Mutating a nanobody against an electron transfer flavoprotein domain

The target is an electron transfer flavoprotein alpha/beta-subunit N-terminal domain-containing protein from Pseudomonadota.

Target sequence: MKKQILVIAKCNKVEALRVGVGLTLLNDAVQIDVLGGIEDSPEIREQLEVVDFAEIPYALLDESASAYSRLAADVLRADVVYVI

Starting nanobody, numbered sequentially: QVQLVESGGGLVQAGDSLRLACAASGITSSIAAMGWFRQAPGKEREYIARILIITGKTYYADSVKGRYTISRDNAKNTAYLQMNSLKPEDTANYYCAAQGFVDRDVAPEEFDYWGQGTQVTVSS

All structures and binding changes here were predicted by computer, and none was measured.

The first step was T55S in CDR2, where threonine touched target L48 and E49 and hydrogen-bonded to D52. The mutant was predicted to bind worse, so the starting design remained the incumbent. Serine kept the hydrogen bond but lost L48, and binder F101 lost some contacts too. The threonine methyl probably helped seat the loop against the target helix.

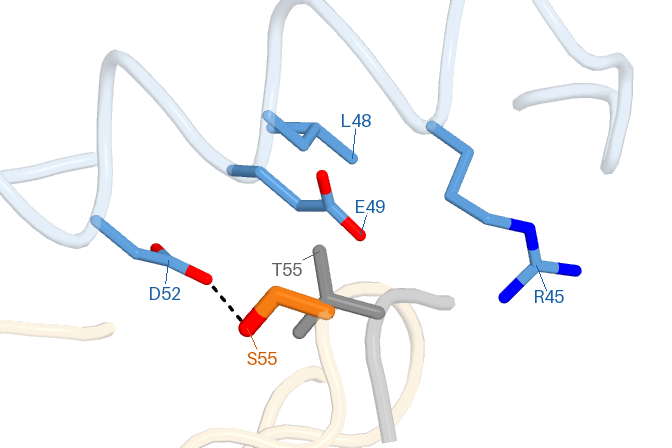
T55S beside target L48, E49 and D52, with the old side chain gray, the new one orange and target residues blue. Dashes in these pictures mark polar contacts in a single prediction; only those that persist from model to model count as bonds in the text.

T55G removed that same side chain from target L48, E49 and D52 altogether. The calculation disfavored it as well. Glycine only grazed target D40 and R45. Binder K57 and Y59 picked up polar contacts with D52, but these apparently could not replace threonine's combined packing and hydrogen bonding.

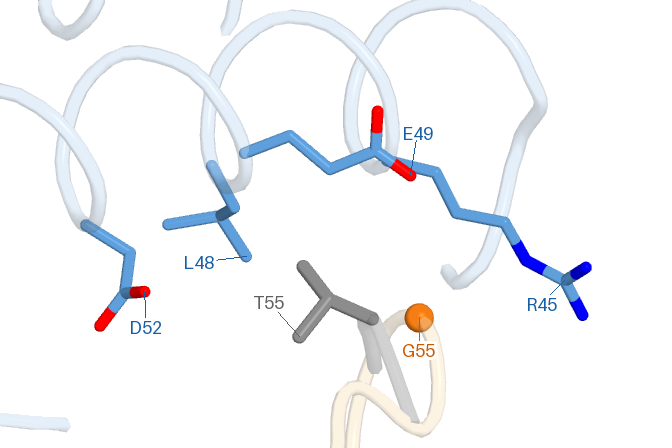
T55G near target R45, L48, E49 and D52.

Next came S29A in CDR1 with R104M in CDR3. S29 had brushed target L60, and R104 had formed a salt bridge with target E55. Predicted binding was essentially unchanged, and neither mutation was kept. Alanine still brushed L60, while methionine touched E55 without the charge pairing, suggesting that the salt bridge contributed little.

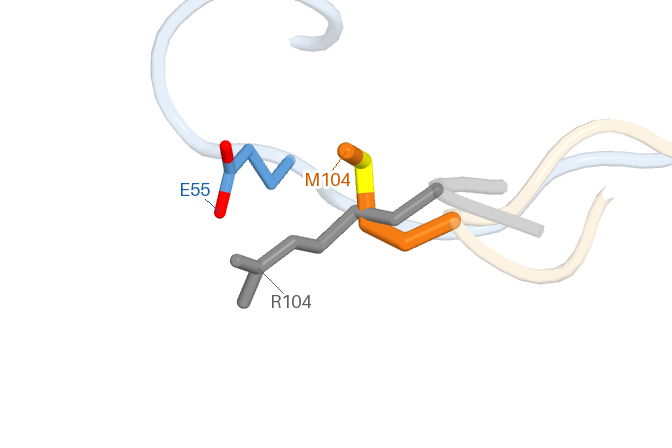
R104M beside target E55.

L52V shortened a CDR2 side chain that rested against target D52. This variant was predicted to bind worse and was dropped. Valine made only glancing contact with target D52 and Y58, and binder F101 again lost contacts. Leucine's extra reach was probably needed to fill this space.

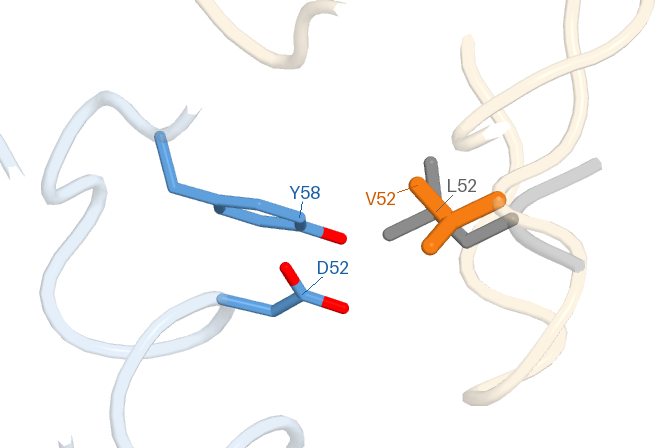
L52V near target D52 and Y58.

The following step combined I54L and F101L. In CDR2, I54 had touched target I38, D40, R45 and L48, with a backbone hydrogen bond to R45. In CDR3, F101 had lain across target Q31, P57, Y58, A59 and R70. The calculation had no real preference, so the incumbent stayed. L54 met target I38, L48 and L60, L101 retained P57 through A59, and binder D112 gained a salt bridge to R70. Gains and losses may have cancelled.

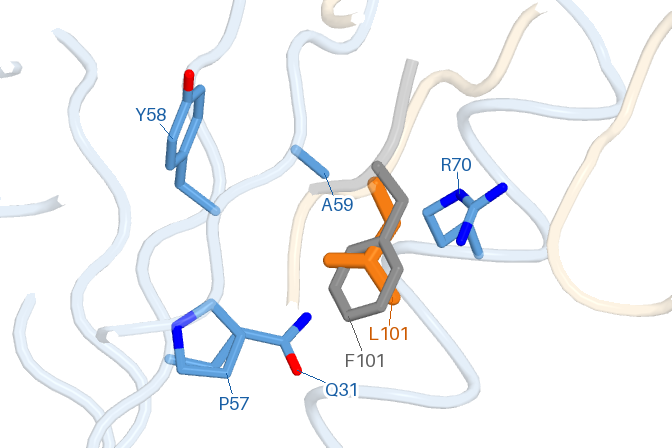
F101L among target Q31, P57, Y58, A59 and R70.

I27Y put an aromatic ring in CDR1, where isoleucine only just reached target D62. The variant came out level in predicted binding and was not adopted. Tyrosine made fuller contact with D62, but covering a charged loop residue seemingly offered little.

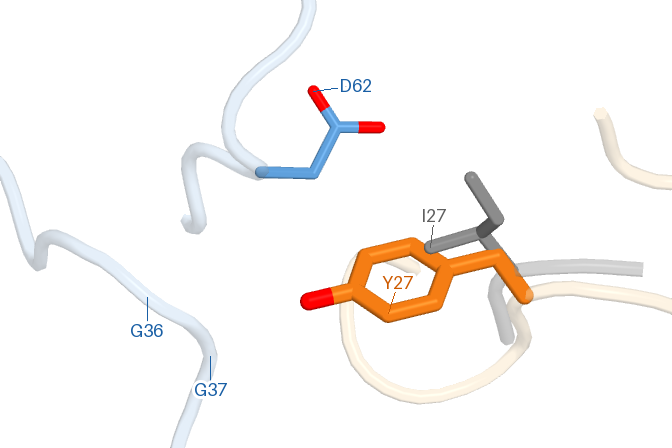
I27Y near target G36, G37 and D62.

F101W enlarged the ring that spanned target Q31, P57 through A59, and R70. It was disfavored by the calculation and set aside. Tryptophan touched only A59 and R70, perhaps because the indole was too bulky to settle against the target strand.

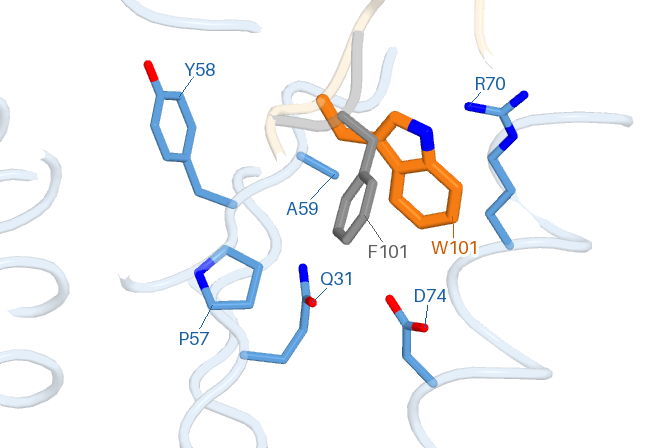
F101W near target Q31, P57, Y58, A59 and R70.

G100T added a side chain to a CDR3 residue that made a backbone-to-backbone hydrogen bond with target L60. The mutant was predicted to bind better and became the incumbent. That bond persisted, and binder I27 came into closer contact with target D62. Beta-branched threonine favors an extended backbone, whereas glycine is flexible, so it may have steadied the pairing with the target strand.

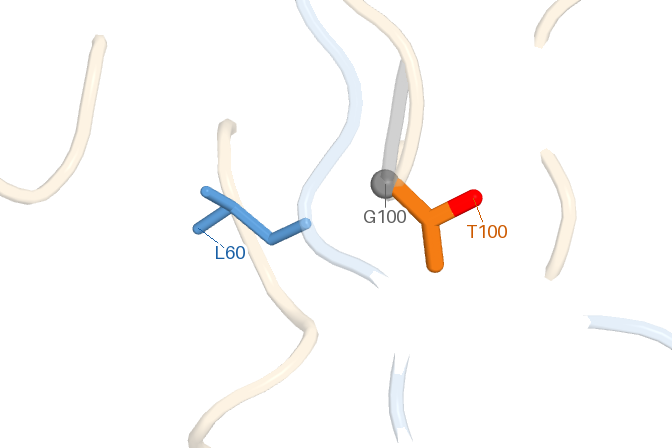
G100T beside target L60.

K57R and T100K were then tried together. K57 in CDR2 had skimmed target D52, and T100 held the backbone bond to L60. The pair was predicted to bind far worse and was discarded. The model could not place the nanobody reliably, leaving no contacts to interpret. A long, charged lysine might have disrupted the strand pairing, although neither mutation was tested alone.

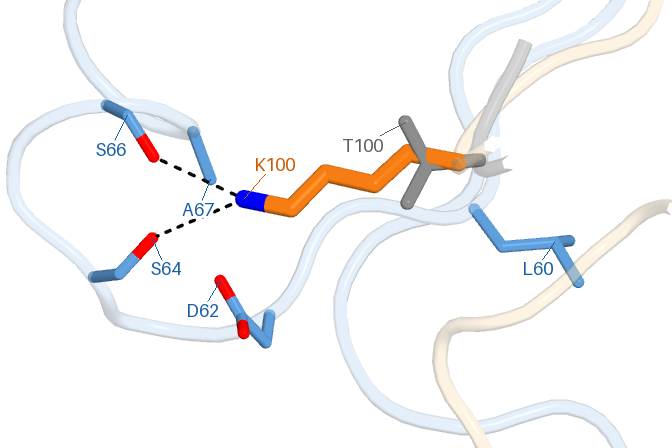
T100K near target L60, D62, S64, S66 and A67.

S30N changed a CDR1 serine that sat against target D62. It made no appreciable difference to the prediction, and serine stayed. Asparagine hydrogen-bonded to D62 and reached L60, while binder I27 lost its hold on D62. A hydrogen bond in this loop region may have gained little over bonding to water.

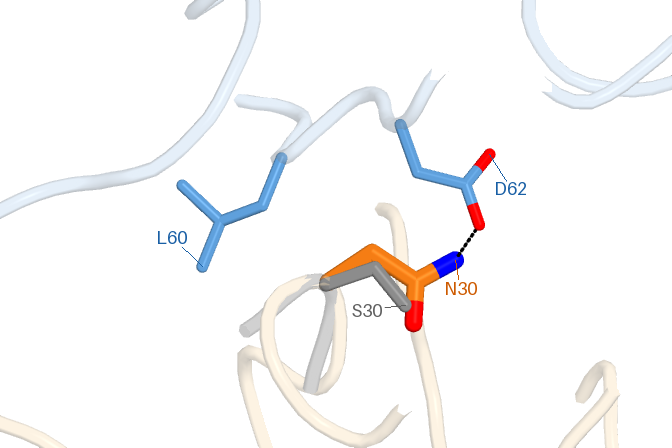
S30N beside target L60 and D62.

T100N with F101E altered both the residue bonded to target L60 and the ring lying over Q31, P57 through A59, and R70. The calculation disfavored the combination, leaving the incumbent in place. N100 kept the backbone bond. E101 hydrogen-bonded to Q31 and touched Y58 and A59, while binder D112 formed a salt bridge with R70. Losing the beta branch or putting a charge against a largely nonpolar strand could each have been responsible.

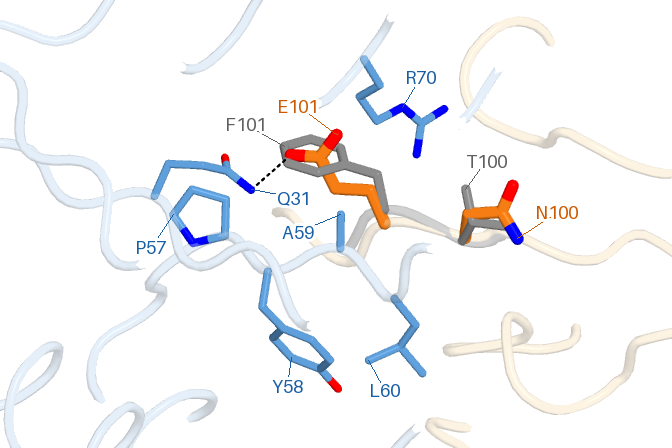
F101E and T100N near target Q31, Y58, A59, L60 and R70.

Another step paired A32I in CDR1 with K57S. A32 had nestled against target L60, and K57 had lightly touched target D52. Predicted binding was much worse, and both were rejected. I32 reached Y58 as well as L60, and S57 hydrogen-bonded to D52, but binder T100 lost its backbone bond to L60. Isoleucine may have wedged the strands apart, though the serine's share was unknown.

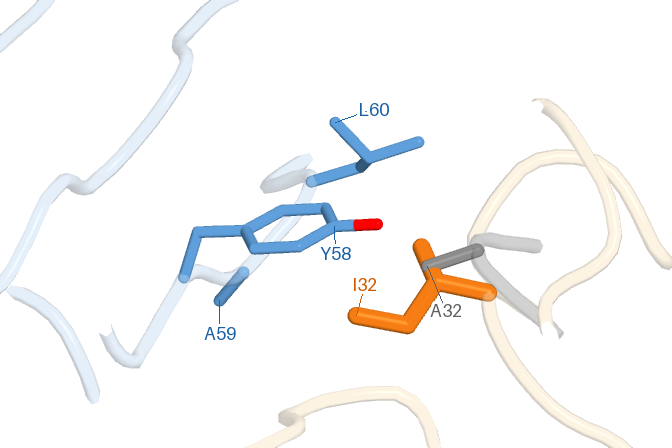
A32I against target Y58, A59 and L60.

I53W replaced a CDR2 residue that had no consistent contact with the target. The calculation was indifferent, and the mutation was not carried forward. Tryptophan found no lasting contact either, so its bulk presumably stayed clear of the interface.

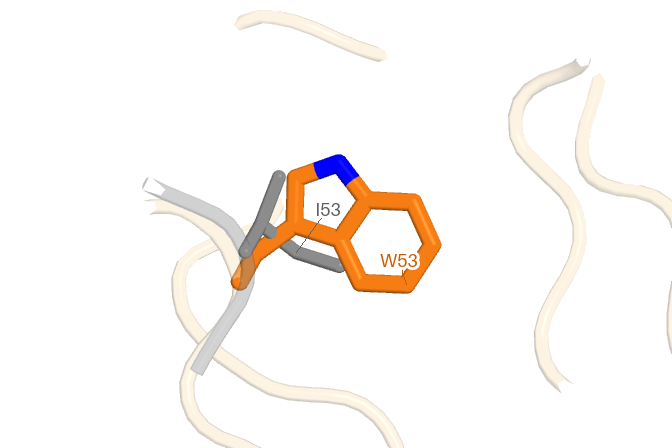
I53W, with no target residue close enough to be drawn.

Q99R and F101T came next, both in CDR3. Q99 had no regular partner on the target, while F101 still covered Q31, P57 through A59, and R70. The calculation favored this pair, which became the new incumbent. R99 made no stable contact, T101 touched only A59 and R70, and binder S30 gained target L60. The contacts did not explain the result, since the disfavored tryptophan had touched the same residues as T101. Another beta-branched residue may have suited the strand, or arginine may have acted indirectly.

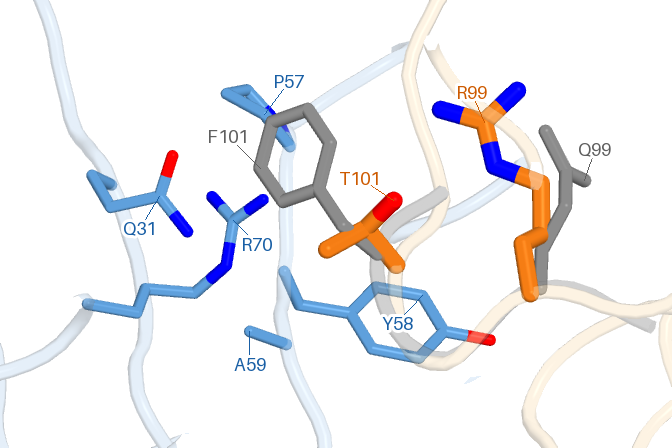
F101T and Q99R near target Q31, P57, Y58, A59 and R70.

A33T in CDR1 was then combined with K57R. A33 lacked any consistent target contact, and K57 by now grazed target D52 and F53. This design was predicted to bind better and took over as the incumbent. T33 also stayed off the target, but R57 lay against F53, and binder T55 added packing with D52. Arginine's flat guanidinium group suits an aromatic neighbor, though T33 could have helped by shaping the loops. The result also pointed to T100K as the likelier problem in the earlier pairing with K57R.

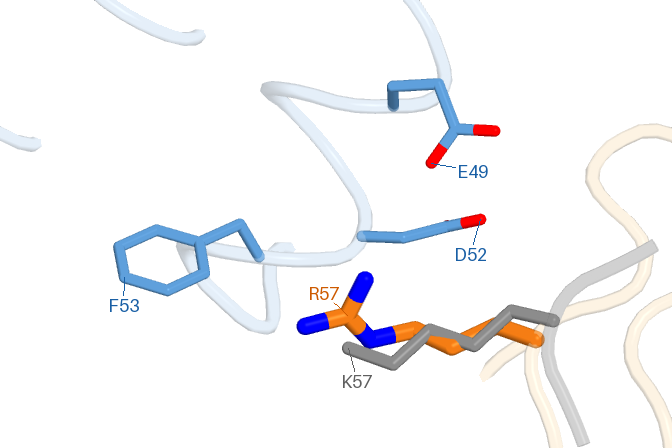
K57R near target E49, D52 and F53.

A32L enlarged the alanine tucked against target L60. On its own, it was strongly disfavored by the calculation and was not kept. Leucine touched Y58, A59 and L60, and binder I54 regained a backbone hydrogen bond to target R45, so the cause was not an obvious shortage of contacts. Together with the A32I variant, this suggested that the site had room for only a small side chain.

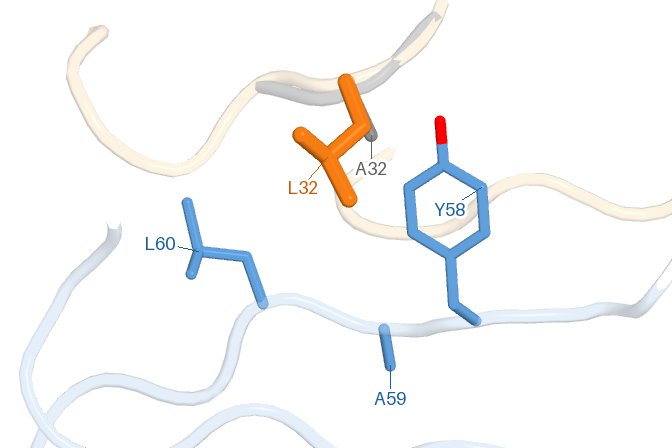
A32L against target Y58, A59 and L60.

The best design overall carried A33T, K57R, Q99R, G100T and F101T. It was predicted to bind far better than the starting nanobody, with a confidently modelled interface.

Final sequence: QVQLVESGGGLVQAGDSLRLACAASGITSSIATMGWFRQAPGKEREYIARILIITGRTYYADSVKGRYTISRDNAKNTAYLQMNSLKPEDTANYYCAARTTVDRDVAPEEFDYWGQGTQVTVSS

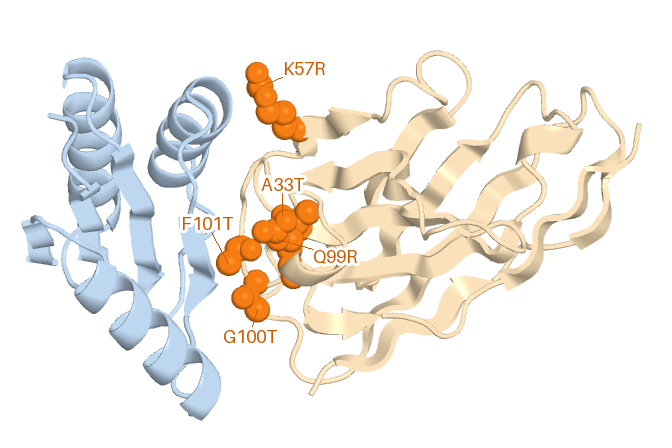
The whole final complex, with the target pale blue, the binder pale orange and side chains that differ from the start as orange spheres.

For this target, the predictions favored a binder that engaged both a strand and a helix. Along the strand, binder T100 and V102 made backbone hydrogen bonds to target L60 and Y58, with T101 against A59 and R70 and D103 against P57. Threonine was preferred over glycine at binder 100, a small threonine at 101 was favored in combination with R99, and position 32 did best as alanine beside target L60. On the helix, the calculation favored leucine's reach at binder 52 and threonine at 55, which both touched target L48 and hydrogen-bonded to D52. Binder I54 also covered L48, and R57, introduced with T33, lay against target F53.

The predictions argued against bulk at binder 32, tryptophan at 101 and trimming 52 or 55. Less certainly, because they came in pairs, they also argued against lysine or asparagine at 100 and glutamate at 101. Extra contacts with target D62 brought no predicted benefit by themselves, and the salt bridge to target E55 appeared dispensable.